Interviewer: The starting design is a 66-residue minibinder against methylated-DNA--protein-cysteine methyltransferase from Gemmatimonadota.

The target sequence is: MPAHEPAPDRASAVHSGVLNDPAAGSIGVWVTRNGVRRIGPVTPKMIEDGHWDPDGHPTLSTALQQLDHYLKGKRKDFDLPLDFSGATEFQRRIYGRLMEIPYGRIVSYGDIADELGEPGAARAVGQAVGANPLPIVVPCHRVVRSDGKLGGYSGGLCLKVALLAIEGIAVDGQQSGSRVHPELLRLPL

The starting binder is: SEFEEAFREGGDEELERVARRNGLTEEERRLFAEYGRRLLEVVKEPSVYAVQAIPFIYFLKRRREQ

The two are predicted to dock like this:
């Protein structure tokens, strides 16, 4: 029998829960003691095989509630601790900028590159945006190509289209070459 | 999704019924119909409308709260 008990703060646990939404599908949320670490779509197989406890940690419960409220159109912003421990310094700069894109606004990969003093780095920005571990909360869905085409999305283009539509931005398809139409939902009539 | 199925099975009438079930006011349903007409001018496939329908319902409800 070990004679030593672990210090209370040395226990490293991942707490996880699933949110089901008609528009976004099934979304998994993983938190550590440092905050929300991962968000992403989950398959029925993952749900069946996983250990999900929405009440397992206060941060998890709060994240699930805020995500549900956002997906229902009841909130625009998130107030959550975020765990970026796996992100490079370049990725952290980009994710910080993404969190500044206002609800219902879109920018291009090139715009982000220019704003961060990295002109001509739109492709590298796209790779970092695509590696975003916290979609929705870090709003990578608000980034499109400079010609208005969707580009990619780590959670699938169907989810990107749904998130944009929640924010009042229509899209004409579900392909990387499909275009955003931010004027369609402005009904000045 | 229920909107994709409703679009395939019942067309506009089923989509209207789902909109009412989701709590849109009469004015919001009018805007929902106008959104649909404007989107159809640019979409390449009817399923693109279906995937955006629930999110657009949420968008319309949020406008009510402002």
């Amino acid at each position: 029998m070990p004679a030593h008990e672990p210090a209370p703060d040395r226990a490293s646990a991942v707490h996880s829960g699933v949110l089901n939404d008609p528009a976004a599908g099934s979304i998994g949320v993983w938190v550590t003691r440092n905050g929300v670490r991962r968000i992403g779509p989950v398959t029925p197989k993952m749900i069946e095989d996983g250990h999900w406890d929405p009440d397992g940690h206060p941060t998890l419960s709060t994240a699930l509630q805020q995500l549900d409220h956002y997906l229902k159109g009841k909130r625009k912003d998130f107030d959550l601790p975020l765990d970026f421990s796996g992100a490079t310094e370049f990725q952290r700069r980009i994710y910080g900028r993404l969190m500044e894109i206002p609800y219902g606004r879109i920018v291009s990969y090139g715009d982000i590159a220019d704003e961060l003093g990295e002109p001509g780095a739109a492709r590298a920005v796209g790779q970092a945006v695509g590696a975003n571990p916290l979609p929705i909360v870090v709003p990578c869905h608000r980034v499109v190509r400079s010609d208005g085409k969707l580009g990619g999305y780590s959670g699938g283009l169907c989810l990107k289209v749904a998130l944009l539509a929640i924010e009042g931005i229509a899209v004409d398809g579900q392909q990387s070459g499909s275009r955003v139409h931010p004027e369609l939902l402005r009904l000045p009539l | 999704s229920e909107f994709e199925e409703a679009f395939r099975e019942g067309g506009d009438e089923e989509l209207e019924r789902v909109a009412r079930r989701n709590g849109l006011t009469e004015e919001e349903r009018r805007l929902f119909a106008e959104y649909g007409r404007r989107l159809l001018e640019v979409v390449k496939e009817p399923s693109v409308y279906a995937v955006q329908a629930i999110p657009f319902i949420y968008f319309l409800k949020r406008r009510r709260e402002q």

How does it sit on the target?

Designer: Every structure and binding effect discussed here is computed, with nothing measured. The binder's helix 3 lies along the target's C-terminal tail, with binder L31, Y35 and L39 against target L187, L185 and L184. In the following loop, binder K44 forms a salt bridge with target D172. Helix 4 crosses a largely nonpolar patch, where binder Q52, P55 and F59 cover parts of the target from V161 to G168. Farther along, binder Y58 meets target L71 and K72.

Interviewer: What happens with L31->S, in helix 3?

Designer: Predicted affinity decreases sharply against the start. The leucine rests on target L187, whereas the serine variant cannot be placed reliably. Serine is small and polar, so it probably removes hydrophobic packing, either against the tail or within the binder.

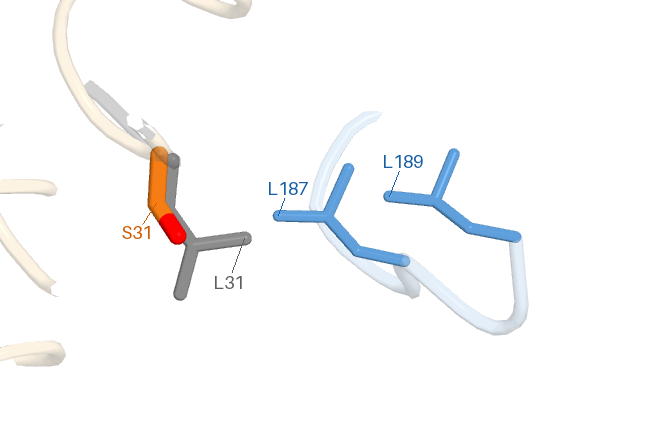
Binder L31->S laid onto the earlier pose near target L187 and L189, with the old side chain gray, the new one orange and target residues blue. Dashes in these pictures mark polar contacts in a single prediction; the text follows the consensus of the predictions, so the two can differ.

Interviewer: And L31->V at the same position?

Designer: Predicted affinity decreases, though less than with serine. Again no dependable binding arrangement emerges. Valine keeps the nonpolar character, which may soften the loss, but it is shorter than leucine and less suited to a helix. The start remains the running best.

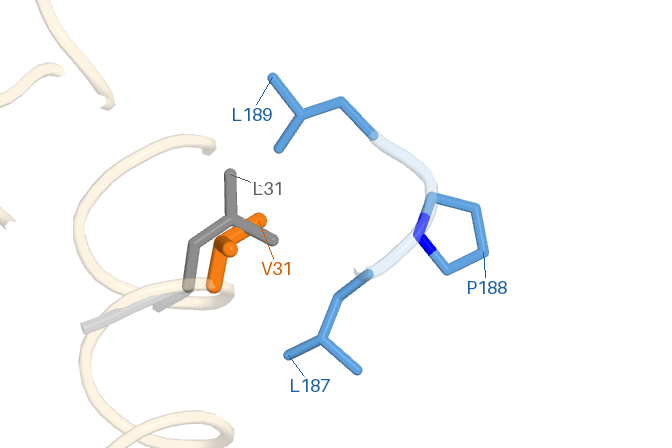
Binder L31->V with target L187, P188 and L189.

Interviewer: What does V42->L do, at the end of that helix?

Designer: It leaves predicted affinity about the same. Valine touches target D172 and H181, while leucine keeps only H181. Binder I54, P55 and F59 also lose their respective contacts with target A23, A162 and E167. The position seems to accommodate the extra carbon without benefit, and valine stays.

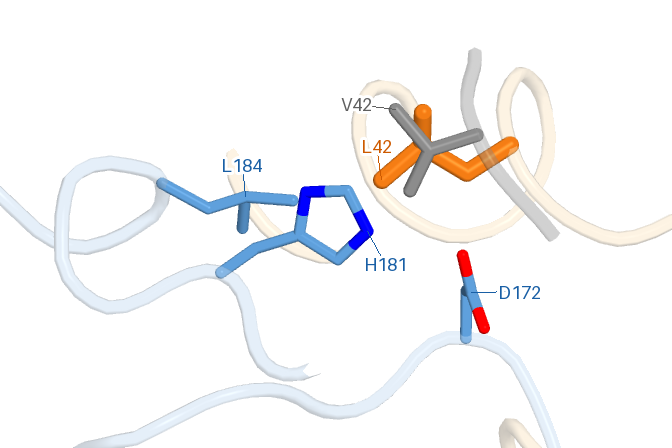
Binder V42->L with target D172, H181 and L184.

Interviewer: How about K44->T, in the loop?

Designer: There is a large decrease in predicted affinity. Threonine cannot reproduce lysine's salt bridge to target D172, and the variant's placement becomes uncertain. The lost charge pair may contribute, as may the effect of a branched side chain on the loop's shape.

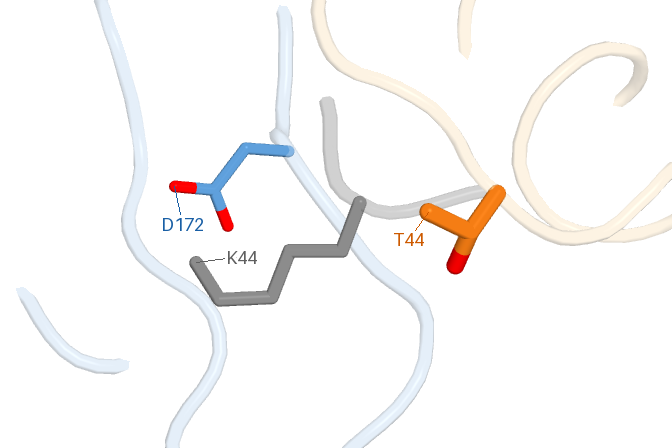
Binder K44->T laid onto the earlier pose beside target D172.

Interviewer: What about R62->A, in helix 4?

Designer: Predicted affinity increases, and this variant becomes the running best. Arginine lies against target K76 and Y103 and hydrogen-bonds to the tyrosine, but it also puts its positive charge beside the lysine's. Alanine instead settles against target G73, with a hydrogen bond between their backbones. Relief of repulsion and a closer approach plausibly outweigh the lost contacts. Elsewhere, binder L31 trades target L187 for L189, and binder I54 leaves target A23.

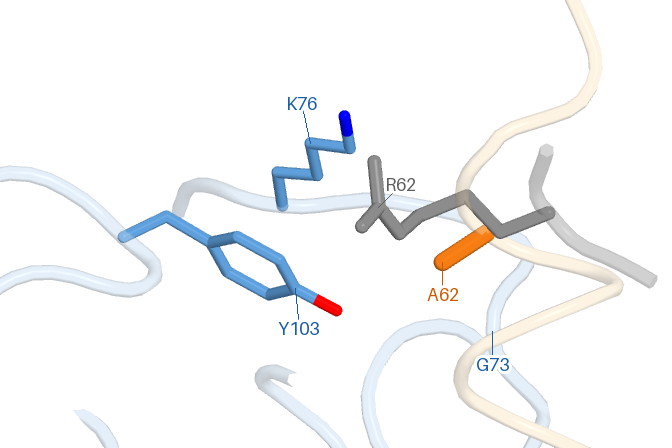
Binder R62->A with target G73, K76 and Y103.

Interviewer: With A62 carried forward, how does L39->F + V43->K + Y58->H fare?

Designer: Predicted affinity decreases greatly. In the running best, binder L39 only grazes target A170, V171 and L184, binder V43 touches target D172, and binder Y58 lies among target A23, L71, K72 and I166. The variant has no trustworthy placement to compare. Crowding by phenylalanine or poorer packing by the two polar replacements is possible, but the effects cannot be separated.

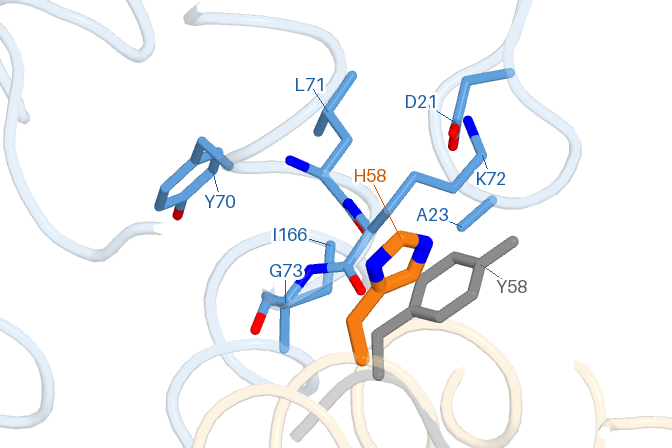
Binder Y58->H laid onto the earlier pose, with target residues including A23, L71, K72 and I166.

Interviewer: What follows from R63->K, near the end of helix 4?

Designer: Predicted affinity is essentially unchanged. Arginine touches target L189, while lysine keeps the positive charge but finds no lasting partner. That contact with the tip of the tail apparently contributes little. The running best keeps R63.

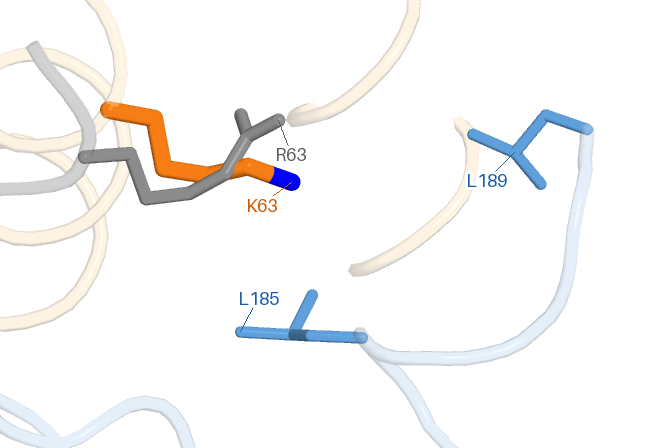
Binder R63->K with target L185 and L189.

Interviewer: And P55->W, in the middle of that helix?

Designer: This substitution decreases predicted affinity steeply. Proline nestles among target A23, A162, A165 and I166. Tryptophan keeps the last two, reaches target G168 and hydrogen-bonds to the I166 backbone, but the binder shifts. Binder V51 picks up target A23 and A162, and binder E65 pairs with target K74, while binder L31, R38 and V43 lose target L189, L187 and D172, respectively. The large ring seems to prop the binder out of position at a cost the new contacts do not repay.

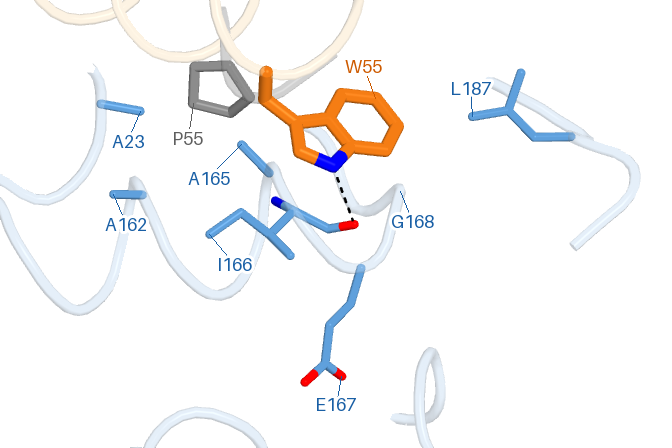
Binder P55->W with target residues including A23, A162, A165, I166 and G168.

Interviewer: What is the result of V42->K + Y58->I + K61->T?

Designer: Predicted affinity decreases by a wide margin. Beforehand, binder V42 meets target H181, binder Y58 covers the patch around target L71, and binder K61 just brushes target K72 and G73. The variant docks differently: its I58 meets target V14, W30 and R37, its T61 hydrogen-bonds to target R37 and touches G86, and its K42 has no consistent partner. The substitutions together probably undermine the original fit, though none can be singled out.

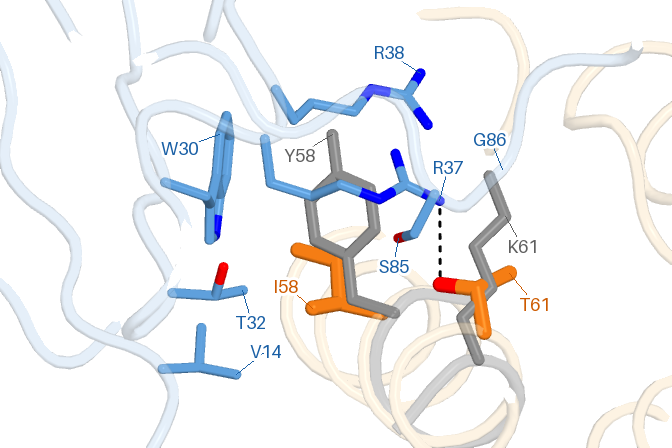
Binder Y58->I + K61->T, with the old binder laid onto the new pose near target residues including V14, W30, R37 and G86.

Interviewer: How does L31->F compare with the running best?

Designer: It brings a large decrease in predicted affinity. Leucine here touches target L189, and with phenylalanine the binder's position is unresolved. Since serine and valine also fare worse than leucine, the position seems to need a particular size and shape as well as nonpolar character.

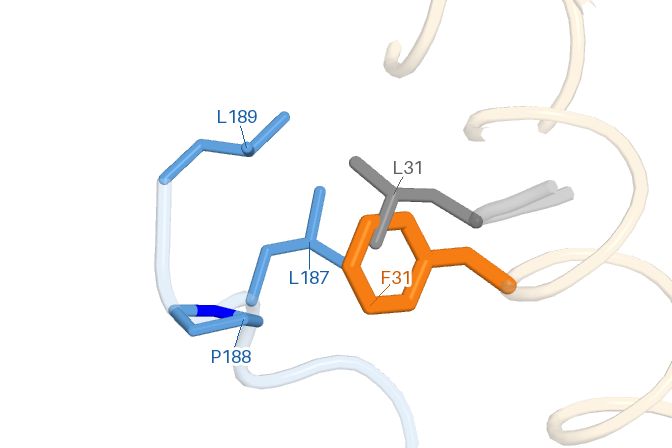
Binder L31->F with target L187, P188 and L189.

Interviewer: What does Y58->R do on its own?

Designer: Predicted affinity holds roughly steady. Arginine keeps tyrosine's contacts with target L71 and K72 but gives up A23 and I166. It adds a salt bridge to target D21 and a hydrogen bond to the L71 backbone, while coming close to the positive charge of K72. Binder L31 also loses target L189. Gains and costs may cancel, and tyrosine stays.

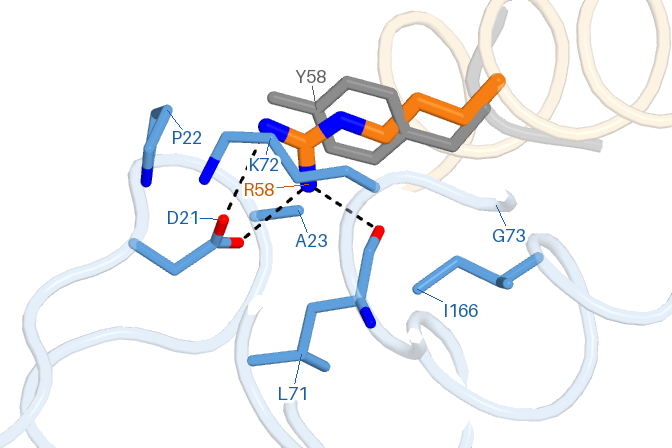
Binder Y58->R with target residues including D21, A23, L71, K72 and I166.

Interviewer: And K44->Y, back in the loop?

Designer: Predicted affinity decreases severely. In the running best, lysine makes only glancing contact with target D172, and the tyrosine variant has no well-defined placement. So faint a contact does not explain the loss. Taken with the threonine result, it suggests a role for lysine in longer-range attraction or loop shape.

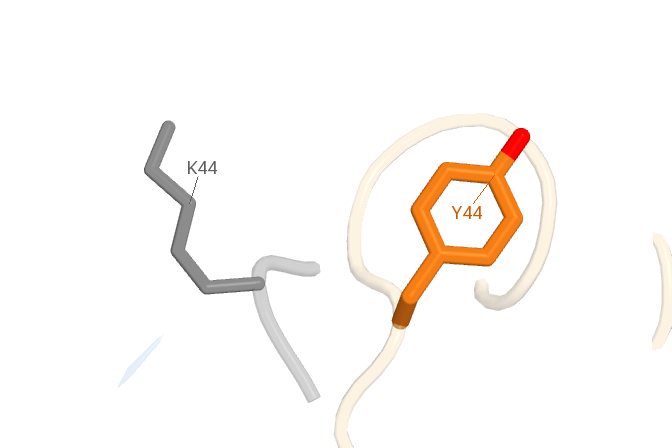
Binder K44->Y laid onto the earlier pose, with no target residue near enough to be drawn.

Interviewer: What happens with E16->R + P55->A + F59->R?

Designer: Together they increase predicted affinity, and all three enter the running best. Binder position 16, in helix 2, has no persistent target contact before or after. Binder A55 keeps target A165 and I166 but lets go of A23 and A162. Binder R59 retains phenylalanine's contacts with target I166 and G168, drops E167, and hydrogen-bonds to the backbone of L185 instead of leaning on that residue.

Along the tail, binder Y35 moves its hydrogen bond from the backbone of target L185 to that of R186, and binder V42 gains target L184. Binder L31 and R38 lose target L189 and L187. Alanine may make a more regular helix than proline while staying small, and arginine offers a nonpolar stem with a hydrogen-bonding tip. No variant isolates these substitutions, so the credit belongs to the set.

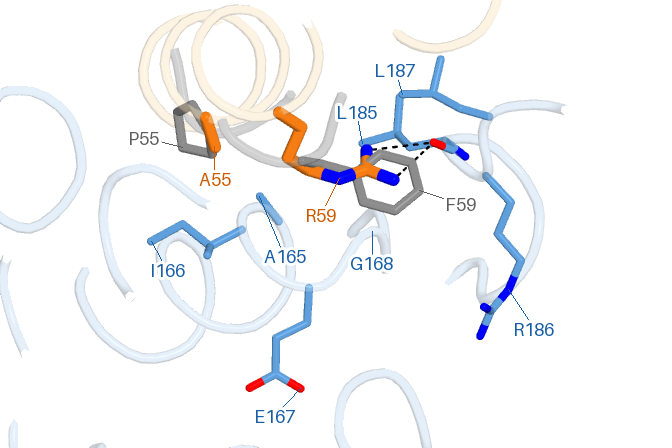
Binder P55->A + F59->R with target residues including A165, I166, G168 and L185.

Interviewer: From there, how does K44->Y + Q52->W + Y58->Q do?

Designer: Predicted affinity decreases strongly. Binder Q52 sits against target V161 and A165 and hydrogen-bonds to the V171 backbone, and tryptophan exchanges all that for contact with target L185. At binder position 58, glutamine keeps target K72 but loses P22. Binder Y44 preserves a backbone hydrogen bond with target D172, lies against D172 and G173, and adds hydrogen bonds to target Q175 and S178.

Elsewhere, binder R38 gains a hydrogen bond to the target L184 backbone, while binder L39, E45 and F56 lose target L184, Q174 and L185. Losing the glutamine's anchorage at position 52 is a plausible cause, but K44->Y is also costly alone in the earlier design, so the blame stays open.

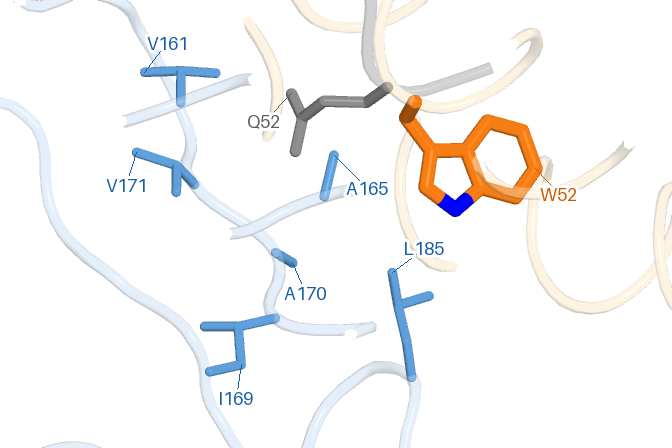
Binder Q52->W with target residues including V161, A165, V171 and L185.

Interviewer: What about F56->L, in helix 4?

Designer: Predicted affinity increases, making this the running best. Phenylalanine touches target L185 and L187, and leucine keeps only L187. However, binder L39 now reaches target L185, and binder R59 reaches target L187. The smaller side chain may let the tail settle more closely against both helices.

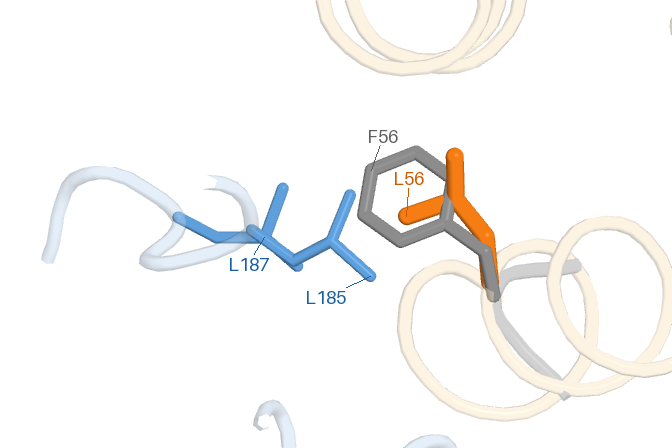
Binder F56->L with target L185 and L187.

Interviewer: Which design ranks best overall?

Designer: The one carrying E16->R + P55->A + F56->L + F59->R + R62->A. Its predicted affinity increases greatly over the start, and its interface is modelled with confidence.

Its sequence is: SEFEEAFREGGDEELRRVARRNGLTEEERRLFAEYGRRLLEVVKEPSVYAVQAIALIYRLKARREQ

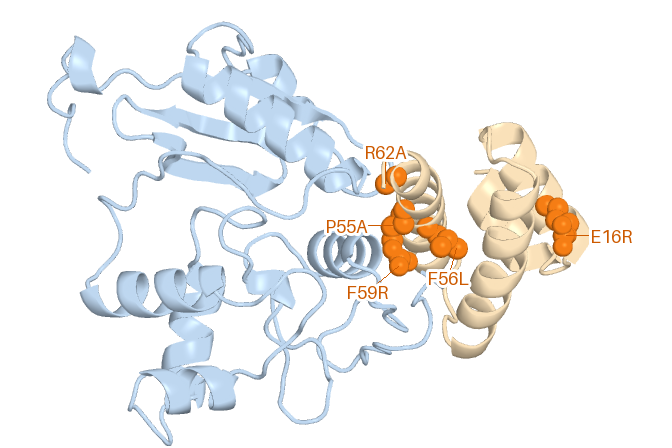
The whole final complex, with the target pale blue, the binder pale orange and the side chains that differ from the start as orange spheres.

Interviewer: What does this target want from a binder?

Designer: The predictions favor a nonpolar cradle for the target's tail from L184 to P188, built from binder L31, Y35, L39, V42, L56 and L60. Leucine is preferred among the residues tried at 31, and over phenylalanine at 56. Hydrogen bonds from binder Y35, Q52 and R59 to the target's backbone accompany that packing, though their individual worth is untested.

They also favor small residues where helix 4 comes close to the target: alanine at binder 62 beside target G73, and a compact side chain at binder 55 against target A165 and I166. Lysine is preferred at binder 44, near target D172. There is more freedom at binder 42, which accepts valine or leucine, at 58, which accepts tyrosine or arginine, and at 63, which accepts arginine or lysine.

The predictions argue against a bulky ring at binder 31 or 55, a shorter side chain at 31, threonine or tyrosine at 44, and a long, positively charged side chain beside target K76.